Designing a minibinder for a flavodoxin-like domain

A phenylalanine in a surface loop marks this site, with a methionine on a neighboring loop and a spread of positively charged arginines and lysines alongside. The target is a flavodoxin-like domain-containing protein from Actinomycetes, and the binder has 90 residues. All structures and binding effects here are computed rather than measured, and may be mistaken.

Target sequence: MKALVVYESMFGNTEKLARAIADGLAETAEVTLAEVATNPPVTGYDLLIVGSPTHAFGLSRPTTRQEAERQGAKHADAGLREYLDHSPPLPGLAAAAFCSRMDKTMSGSAARKADKRLRRLGCRVVSTPAEFRVGGMTGPLLDGELDRARTWATSLLATSAKDRS

Starting binder: MSIKEKLEKILEKVKDKIKEAKEELKEEKKEFKTPSEAIKFGLNAYQVYEDDDYSLIAYKPGKNKARFALFKDDFDPKEKPLEEETLPLN

Here is the predicted structure of the unmutated complex.
């Protein structure tokens, strides 16, 4: 099995999640981890996992990325929104989404917005969107979230194999 | 069904989230004319509903007011909402 983990990260928290997820998958899968800015091709993978921080209730936009840059984030011309919106159809591809988000009520989820896009692309979504909490805009991740991300990743392999057979 | 009728049905469907959002907005001291202004300050708007086609954002446009703005797909700070409803906070 070959898995692709694509991530967007402004302050490093989502990158840490992506690395923990890749580590959890690597026990039984060949894993490629790529930043969304490299525009990694999906061809040849059995599982696509996508993740990003939550901006203004969802996936980042140019305006929200510019605001994050003013707050100290590295510059980014495009994010997970553009990667998914510009993707050709992906019929039958096993996929799942994750995000980082504030531990606040009614703050939305980039993972739910990515999940919707994966379904529109024709993906076979193999998990409910996973949401991992940060203490503030720049972090840190709350205690236990990296371990929870590894455990979530392990469960994806079991679900993905079962649904394909 | 009109967009206004869709908004009214959504508001009825998520009455508990609307009540929760009103409680959060009562503590808010700043008032904003649009959801994009509210989000600029980070804690002044709330997503109270989402489905495959719509998102509903709550914010405080004035004293003792809560506004619920419906967006196609997901929230875009540069777009005008499809429809809005303003309710008293109390």

Each trial changes the parent sequence, meaning the best design so far. Substitutions are always in the binder, and target residues are identified as such.

Trial 1. In the binder, E20 hydrogen-bonds to target T105 and rests on M106, while I57 touches target F57. D74 forms salt bridges with target R61, R81 and R117, and F75 lies against target A56 and F57. Could E20->R + I57->V + D74->S + F75->S weaken the interaction?

Prediction: Yes, it likely weakens it greatly. The binder shifts. R20 still touches target T105 and V57 still meets target F57, but the serines keep only backbone hydrogen bonds to target R61. Removing a negative charge among arginines and the aromatic ring beside it probably accounts for much of the loss.

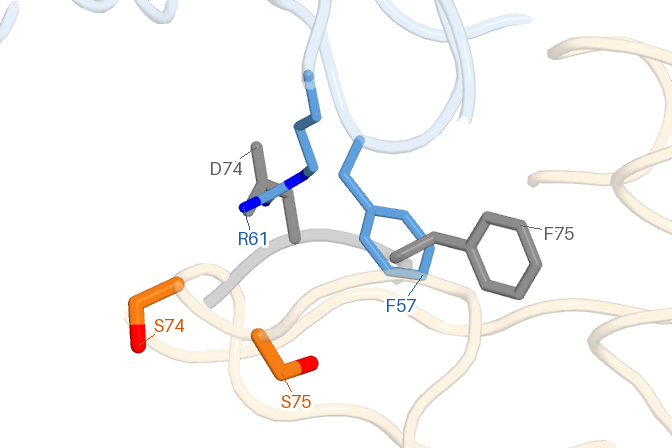
D74->S and F75->S near target F57 and R61, with the old binder laid onto the new pose, old side chains in gray, new ones in orange and target residues in blue. Here and below, any dashes link polar atoms that lie close in one sampled model; the description keeps to bonds found in a majority of the models.

Trial 2. Binder I39 sits on target A56 and F57, and Y46 on target M106. The backbone of D52 hydrogen-bonds to target R120, and D73 pairs with target K116 and R120. Does I39->F + Y46->A + D52->Y + D73->Y raise binding?

Prediction: It doesn't; it lowers it sharply. No reliable placement emerges, so new contacts cannot be described. Stripping acids from a positive surface while resizing hydrophobic side chains may be too disruptive.

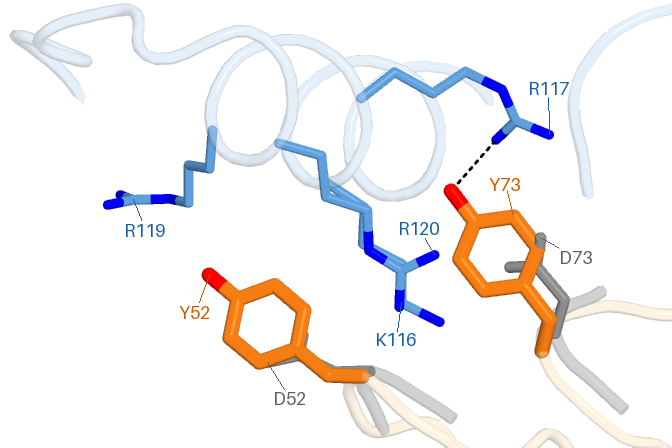
D73->Y and D52->Y with target K116, R117, R119 and R120.

Trial 3. Binder E20 touches target T105 and M106, E50 forms salt bridges with target R112 and K113, I57 meets target F57, and K78 rests on target T63. Does the E20->L + E50->Q + I57->P + K78->V variant retain less affinity than the parent sequence?

Prediction: Yes, it retains far less. The complex is too uncertain to read. Glutamine lacks the charge of E50, and proline disrupts backbone hydrogen bonding in a strand, so either could be responsible.

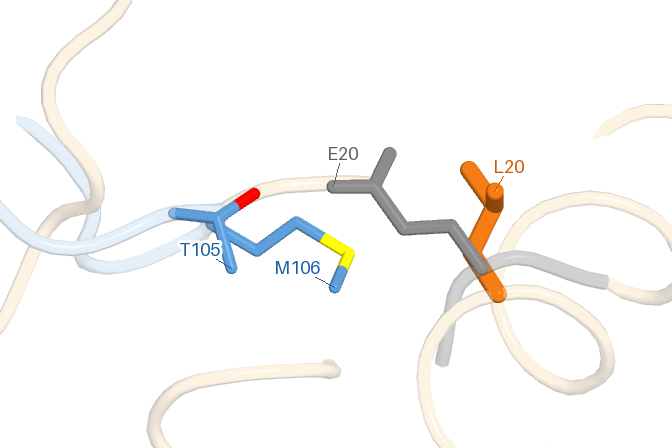
E20->L near target T105 and M106, with the variant laid onto the parent's pose.

Trial 4. Binder A45 touches target F57, D51 grazes target K116, D52 bonds through its backbone to target R120, and D76 pairs with target R61. Is A45->F + D51->W + D52->Q + D76->V expected to keep, gain or lose binding?

Prediction: It is likely to lose a great deal, and the binder finds no convincing position. Plausibly, the lost acids reduce attraction to the positive target, and phenylalanine overfills the space at position 45.

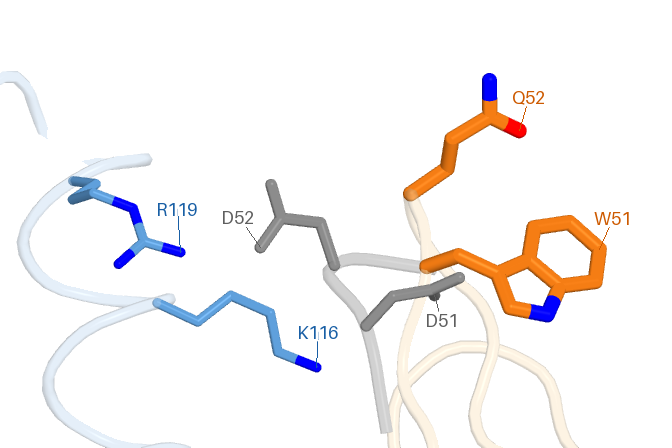
D52->Q and D51->W near target K116 and R119, with the variant laid onto the parent's pose.

Trial 5. Binder Y46 lies on target M106, while F75 covers target A56 and F57 and makes a backbone hydrogen bond to R61. Does Y46->Q + F75->D make this a weaker binder?

Prediction: Yes, weaker. Q46 still reaches target M106, but D75 only brushes target R61 and no longer covers the hydrophobic patch. An extra acid seems a poor exchange for aromatic packing, even near an arginine, although the two substitutions cannot be judged separately.

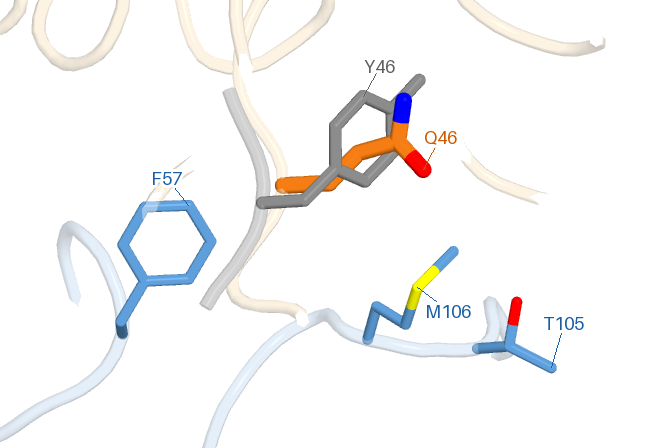
Y46->Q with target F57, T105 and M106.

Trial 6. Binder A45 rests against target F57, and the D52 backbone bonds to target R120. Could A45->Y + D52->Q weaken the interaction?

Prediction: Yes, it likely weakens it substantially. Y45 touches target F57, but binder I39 loses its hold on target A56 and F57, and Q52 only skims target K116 and R120. The large ring may crowd the interface, and the missing charge could add to the cost.

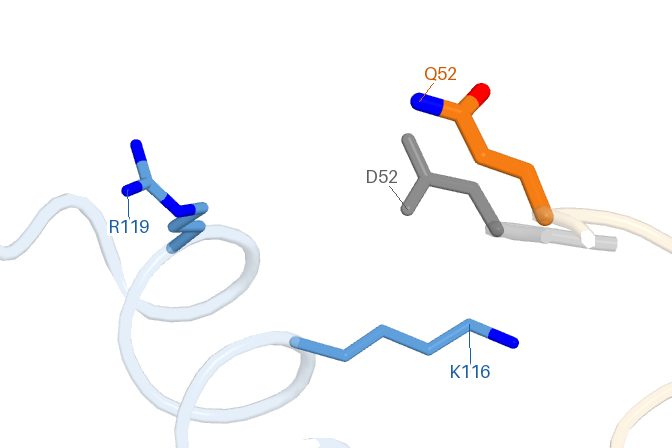
D52->Q with target K116 and R119.

Trial 7. Binder E24 touches target T105, A45 and F75 both meet target F57, and E50 pairs with target R112 and K113. Does E24->R + A45->S + E50->I + F75->M raise binding?

Prediction: It doesn't; it lowers it greatly, and the binder moves. R24 and M75 make only glancing contact, and S45 makes none that persists. I50 leans on target R112 but cannot form a salt bridge. Losing that charge pairing along with the F75 ring is a plausible cause.

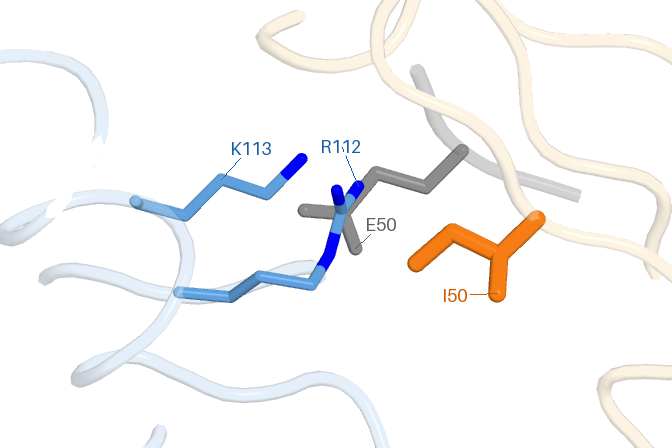
E50->I with target R112 and K113.

Trial 8. Binder I39 lies against target A56 and F57, and D74 pairs with target R61, R81 and R117. Does the I39->Q + D74->L variant retain less affinity than the parent sequence?

Prediction: Yes, it retains less. Q39 hardly reaches its former partners, and L74 settles on target F57 with no salt bridges. Each substitution appears to run against the local chemistry, putting a polar group by a hydrophobic patch or a hydrophobic group among charges.

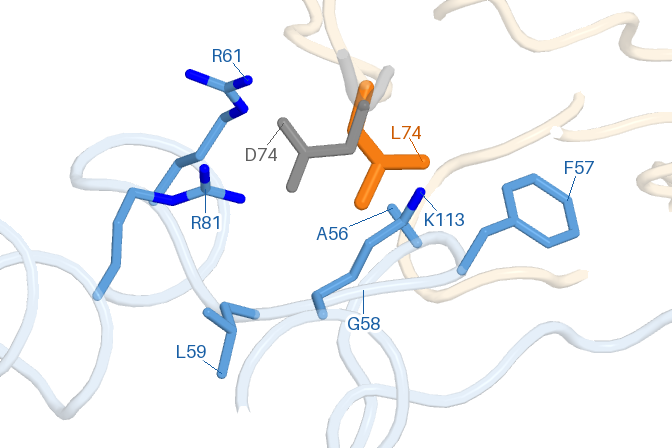
D74->L with surrounding target residues, including F57, R61, R81 and K113.

Trial 9. Binder L43 touches target K104, A45 meets target F57, Y46 meets target M106, and E50 pairs with target R112 and K113. Is L43->Y + A45->W + Y46->Q + E50->D expected to keep, gain or lose binding?

Prediction: It is likely to lose much of it. D50 preserves the salt bridges, and W45 and Q46 keep their partners, but Y43 has no stable contact and binder I39 leaves target F57. With the charge pairing intact, suspicion falls on the others, including another bulky ring at position 45.

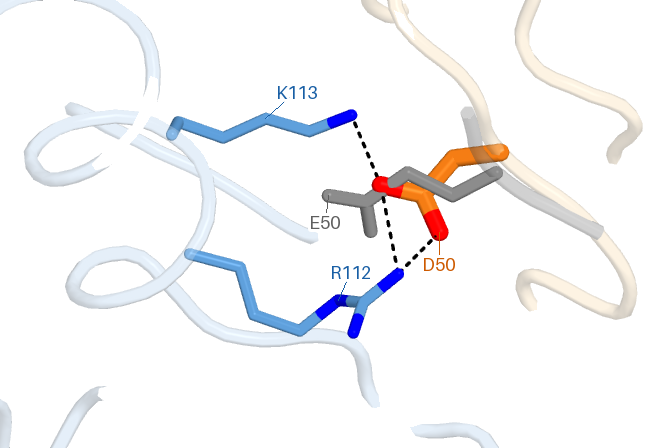
E50->D with target R112 and K113.

Trial 10. Binder E20 hydrogen-bonds to target T105 and rests on M106, while K78 touches target T63. Does E20->D + K78->E make this a weaker binder?

Prediction: No, binding is about unchanged, so the parent sequence stays. The shorter D20 gives up the hydrogen bond but remains on target M106, and E78 still touches target T63. This suggests that neither that bond nor a positive charge at position 78 is essential.

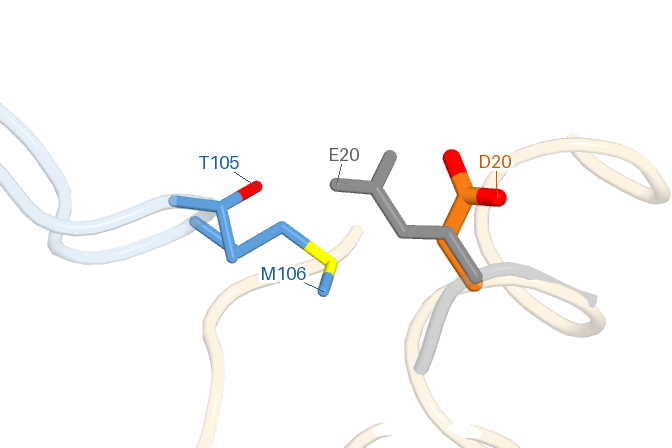
E20->D with target T105 and M106.

Trial 11. Binder K17 and E20 rest on target M106. Q47 touches target F57 and bonds backbone to backbone with M106, and D76 pairs with target R61. Could K17->M + E20->Y + Q47->S + D76->S weaken the interaction?

Prediction: Yes, it likely weakens it considerably. M17 and S47 keep the earlier contacts, but Y20 only grazes target M106 and S76 scarcely reaches target R61. The lost salt bridge at position 76 is a reasonable suspect, perhaps with a poor fit for tyrosine at 20.

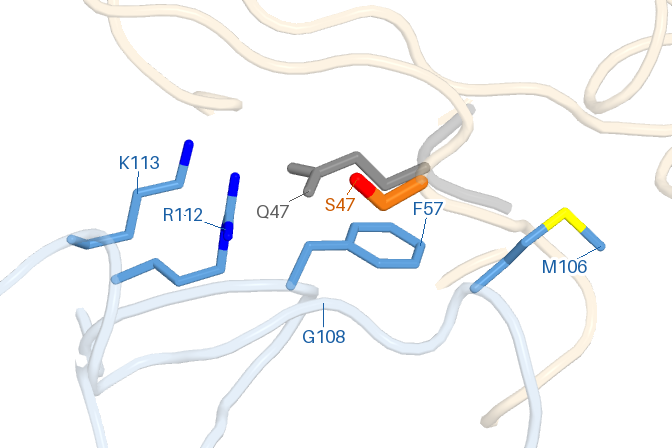
Q47->S with target F57, M106, G108, R112 and K113.

Trial 12. Binder A45 touches target F57, while E85, in a strand, has no lasting contact with the target. Does A45->S + E85->I raise binding?

Prediction: It does, and this variant becomes the parent sequence. S45 makes a backbone hydrogen bond to target K104. Binder I39 trades target A56 and F57 for T64, and both it and binder A38 gain backbone hydrogen bonds to target E67. A small residue at 45 may permit this arrangement, while I85, still out of contact, could stabilize its strand. Serine cannot take sole credit, since it also appears in trial 7 with a poor predicted result.

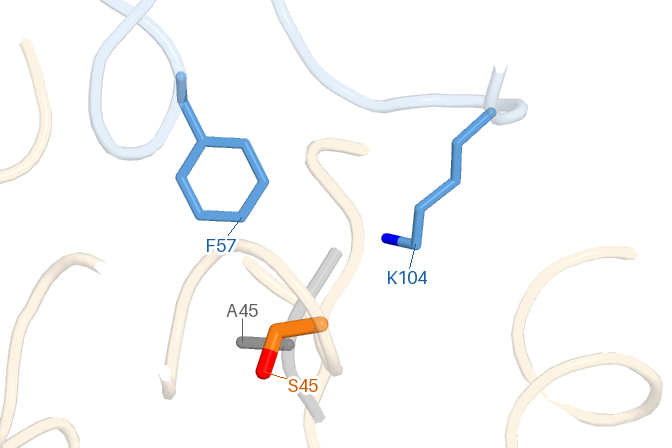
A45->S with target F57 and K104.

Trial 13. In the new parent sequence, Y46 spans target K104, T105 and M106. E37 brushes target E67, P77 brushes target R61 and T63, and K78 rests on target T63. Does the E37->H + Y46->I + P77->L + K78->Y variant retain less affinity than its parent?

Prediction: Yes, it retains far less. I46 reaches only target M106, the other new residues make no lasting contact, and binder A38 loses its bond to target E67. Isoleucine probably cannot cover the loop as tyrosine does, and removing proline may loosen the binder's own loop.

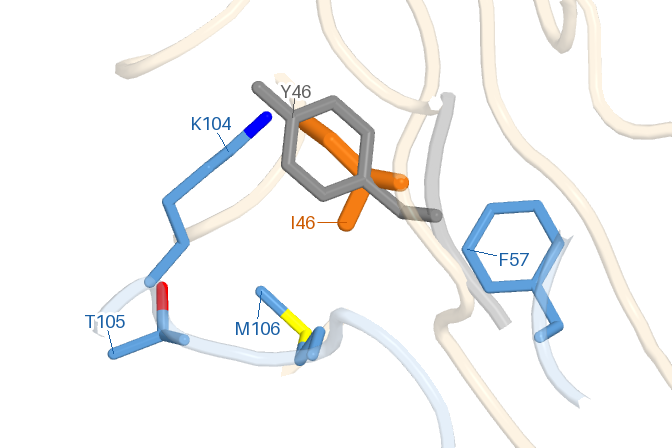
Y46->I with target F57, K104, T105 and M106.

Trial 14. Binder Y46 covers target K104 to M106, S55 hydrogen-bonds to target K113, D73 pairs with target K116, and D74 pairs with target R61, R81 and R117. Is Y46->L + S55->G + D73->T + D74->E expected to keep, gain or lose binding?

Prediction: It is likely to lose heavily. L46 touches only target M106, G55 loses contact, and T73 merely skims target K113. E74 keeps salt bridges to target R81 and R117 but holds R61 only through a backbone bond. The bonds to target E67 also disappear. Keeping the charge at 74 apparently cannot offset these scattered losses.

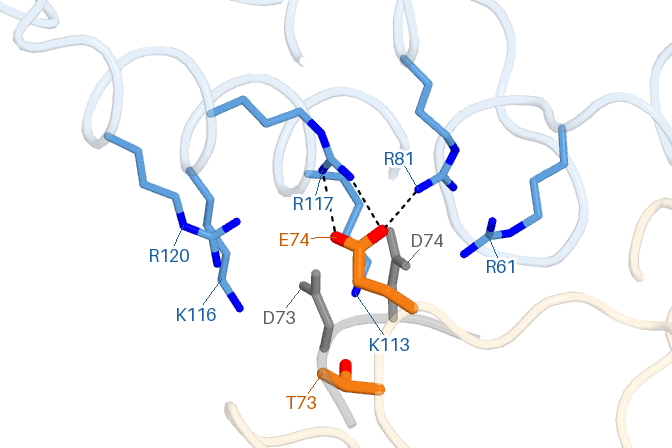
D74->E and D73->T with target R61, R81, K113, K116, R117 and R120.

Trial 15. Binder E20 hydrogen-bonds to target T105 and rests on M106, while E28, K30 and G62 lie in loops without lasting target contact. Does E20->L + E28->L + K30->E + G62->S make this a weaker binder?

Prediction: No, a stronger one, and all four substitutions are carried forward. L20 rests on target M106 without the hydrogen bond, and the other three remain out of contact. Binder I39 adds target H55, and binder V48 adds target M106. Leucine is a natural partner for methionine, but the same substitution appears in the poorly scoring trial 3, and the loop changes may act indirectly. The contacts alone do not explain the gain.

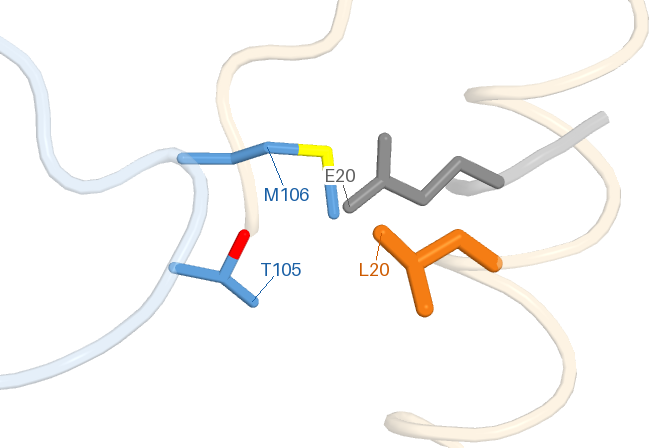
E20->L with target T105 and M106.

The best design overall is the trial 15 variant, which carries E20->L + E28->L + K30->E + A45->S + G62->S + E85->I. It has a confidently modelled interface and is predicted to bind better than the starting binder.

Final binder: MSIKEKLEKILEKVKDKIKLAKEELKELKEEFKTPSEAIKFGLNSYQVYEDDDYSLIAYKPSKNKARFALFKDDFDPKEKPLEEITLPLN

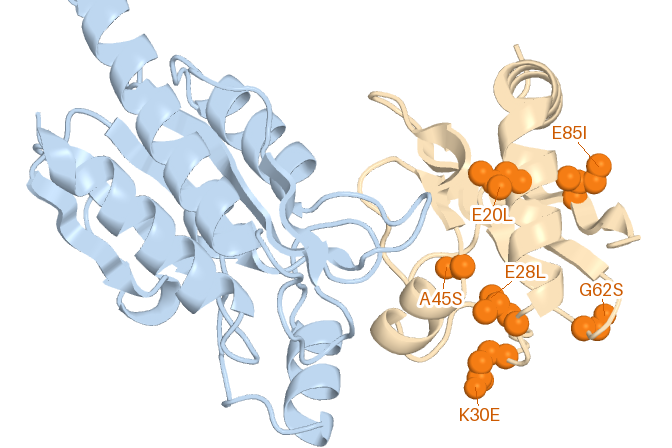
The whole final complex, with the target in pale blue, the binder in pale orange and the side chains that differ from the start as orange spheres.

For this target, the predictions favor hydrophobic packing next to well-placed acids, though every trial combines substitutions and no single position is tested alone. Target M106 is surrounded by binder K17, L20, Y46 and V48, with tyrosine preferred at 46 and a backbone hydrogen bond from Q47 securing the strand. Binder Q47 and I57 meet target F57, and the aromatic F75 covers target A56. Isoleucine suits position 39, where it nestles among target H55, T64, E67, A68 and M137, and position 45 appears to need a small residue.

On the positive side of the site, the predictions favor binder E50 against target R112 and K113, D73 against K113 and K116, D74 among R61, R81 and R117, and D76 against R61. They argue against neutralizing these acids, putting large rings at position 45, replacing the aromatics at 46 and 75, or placing proline in the strand at binder position 57.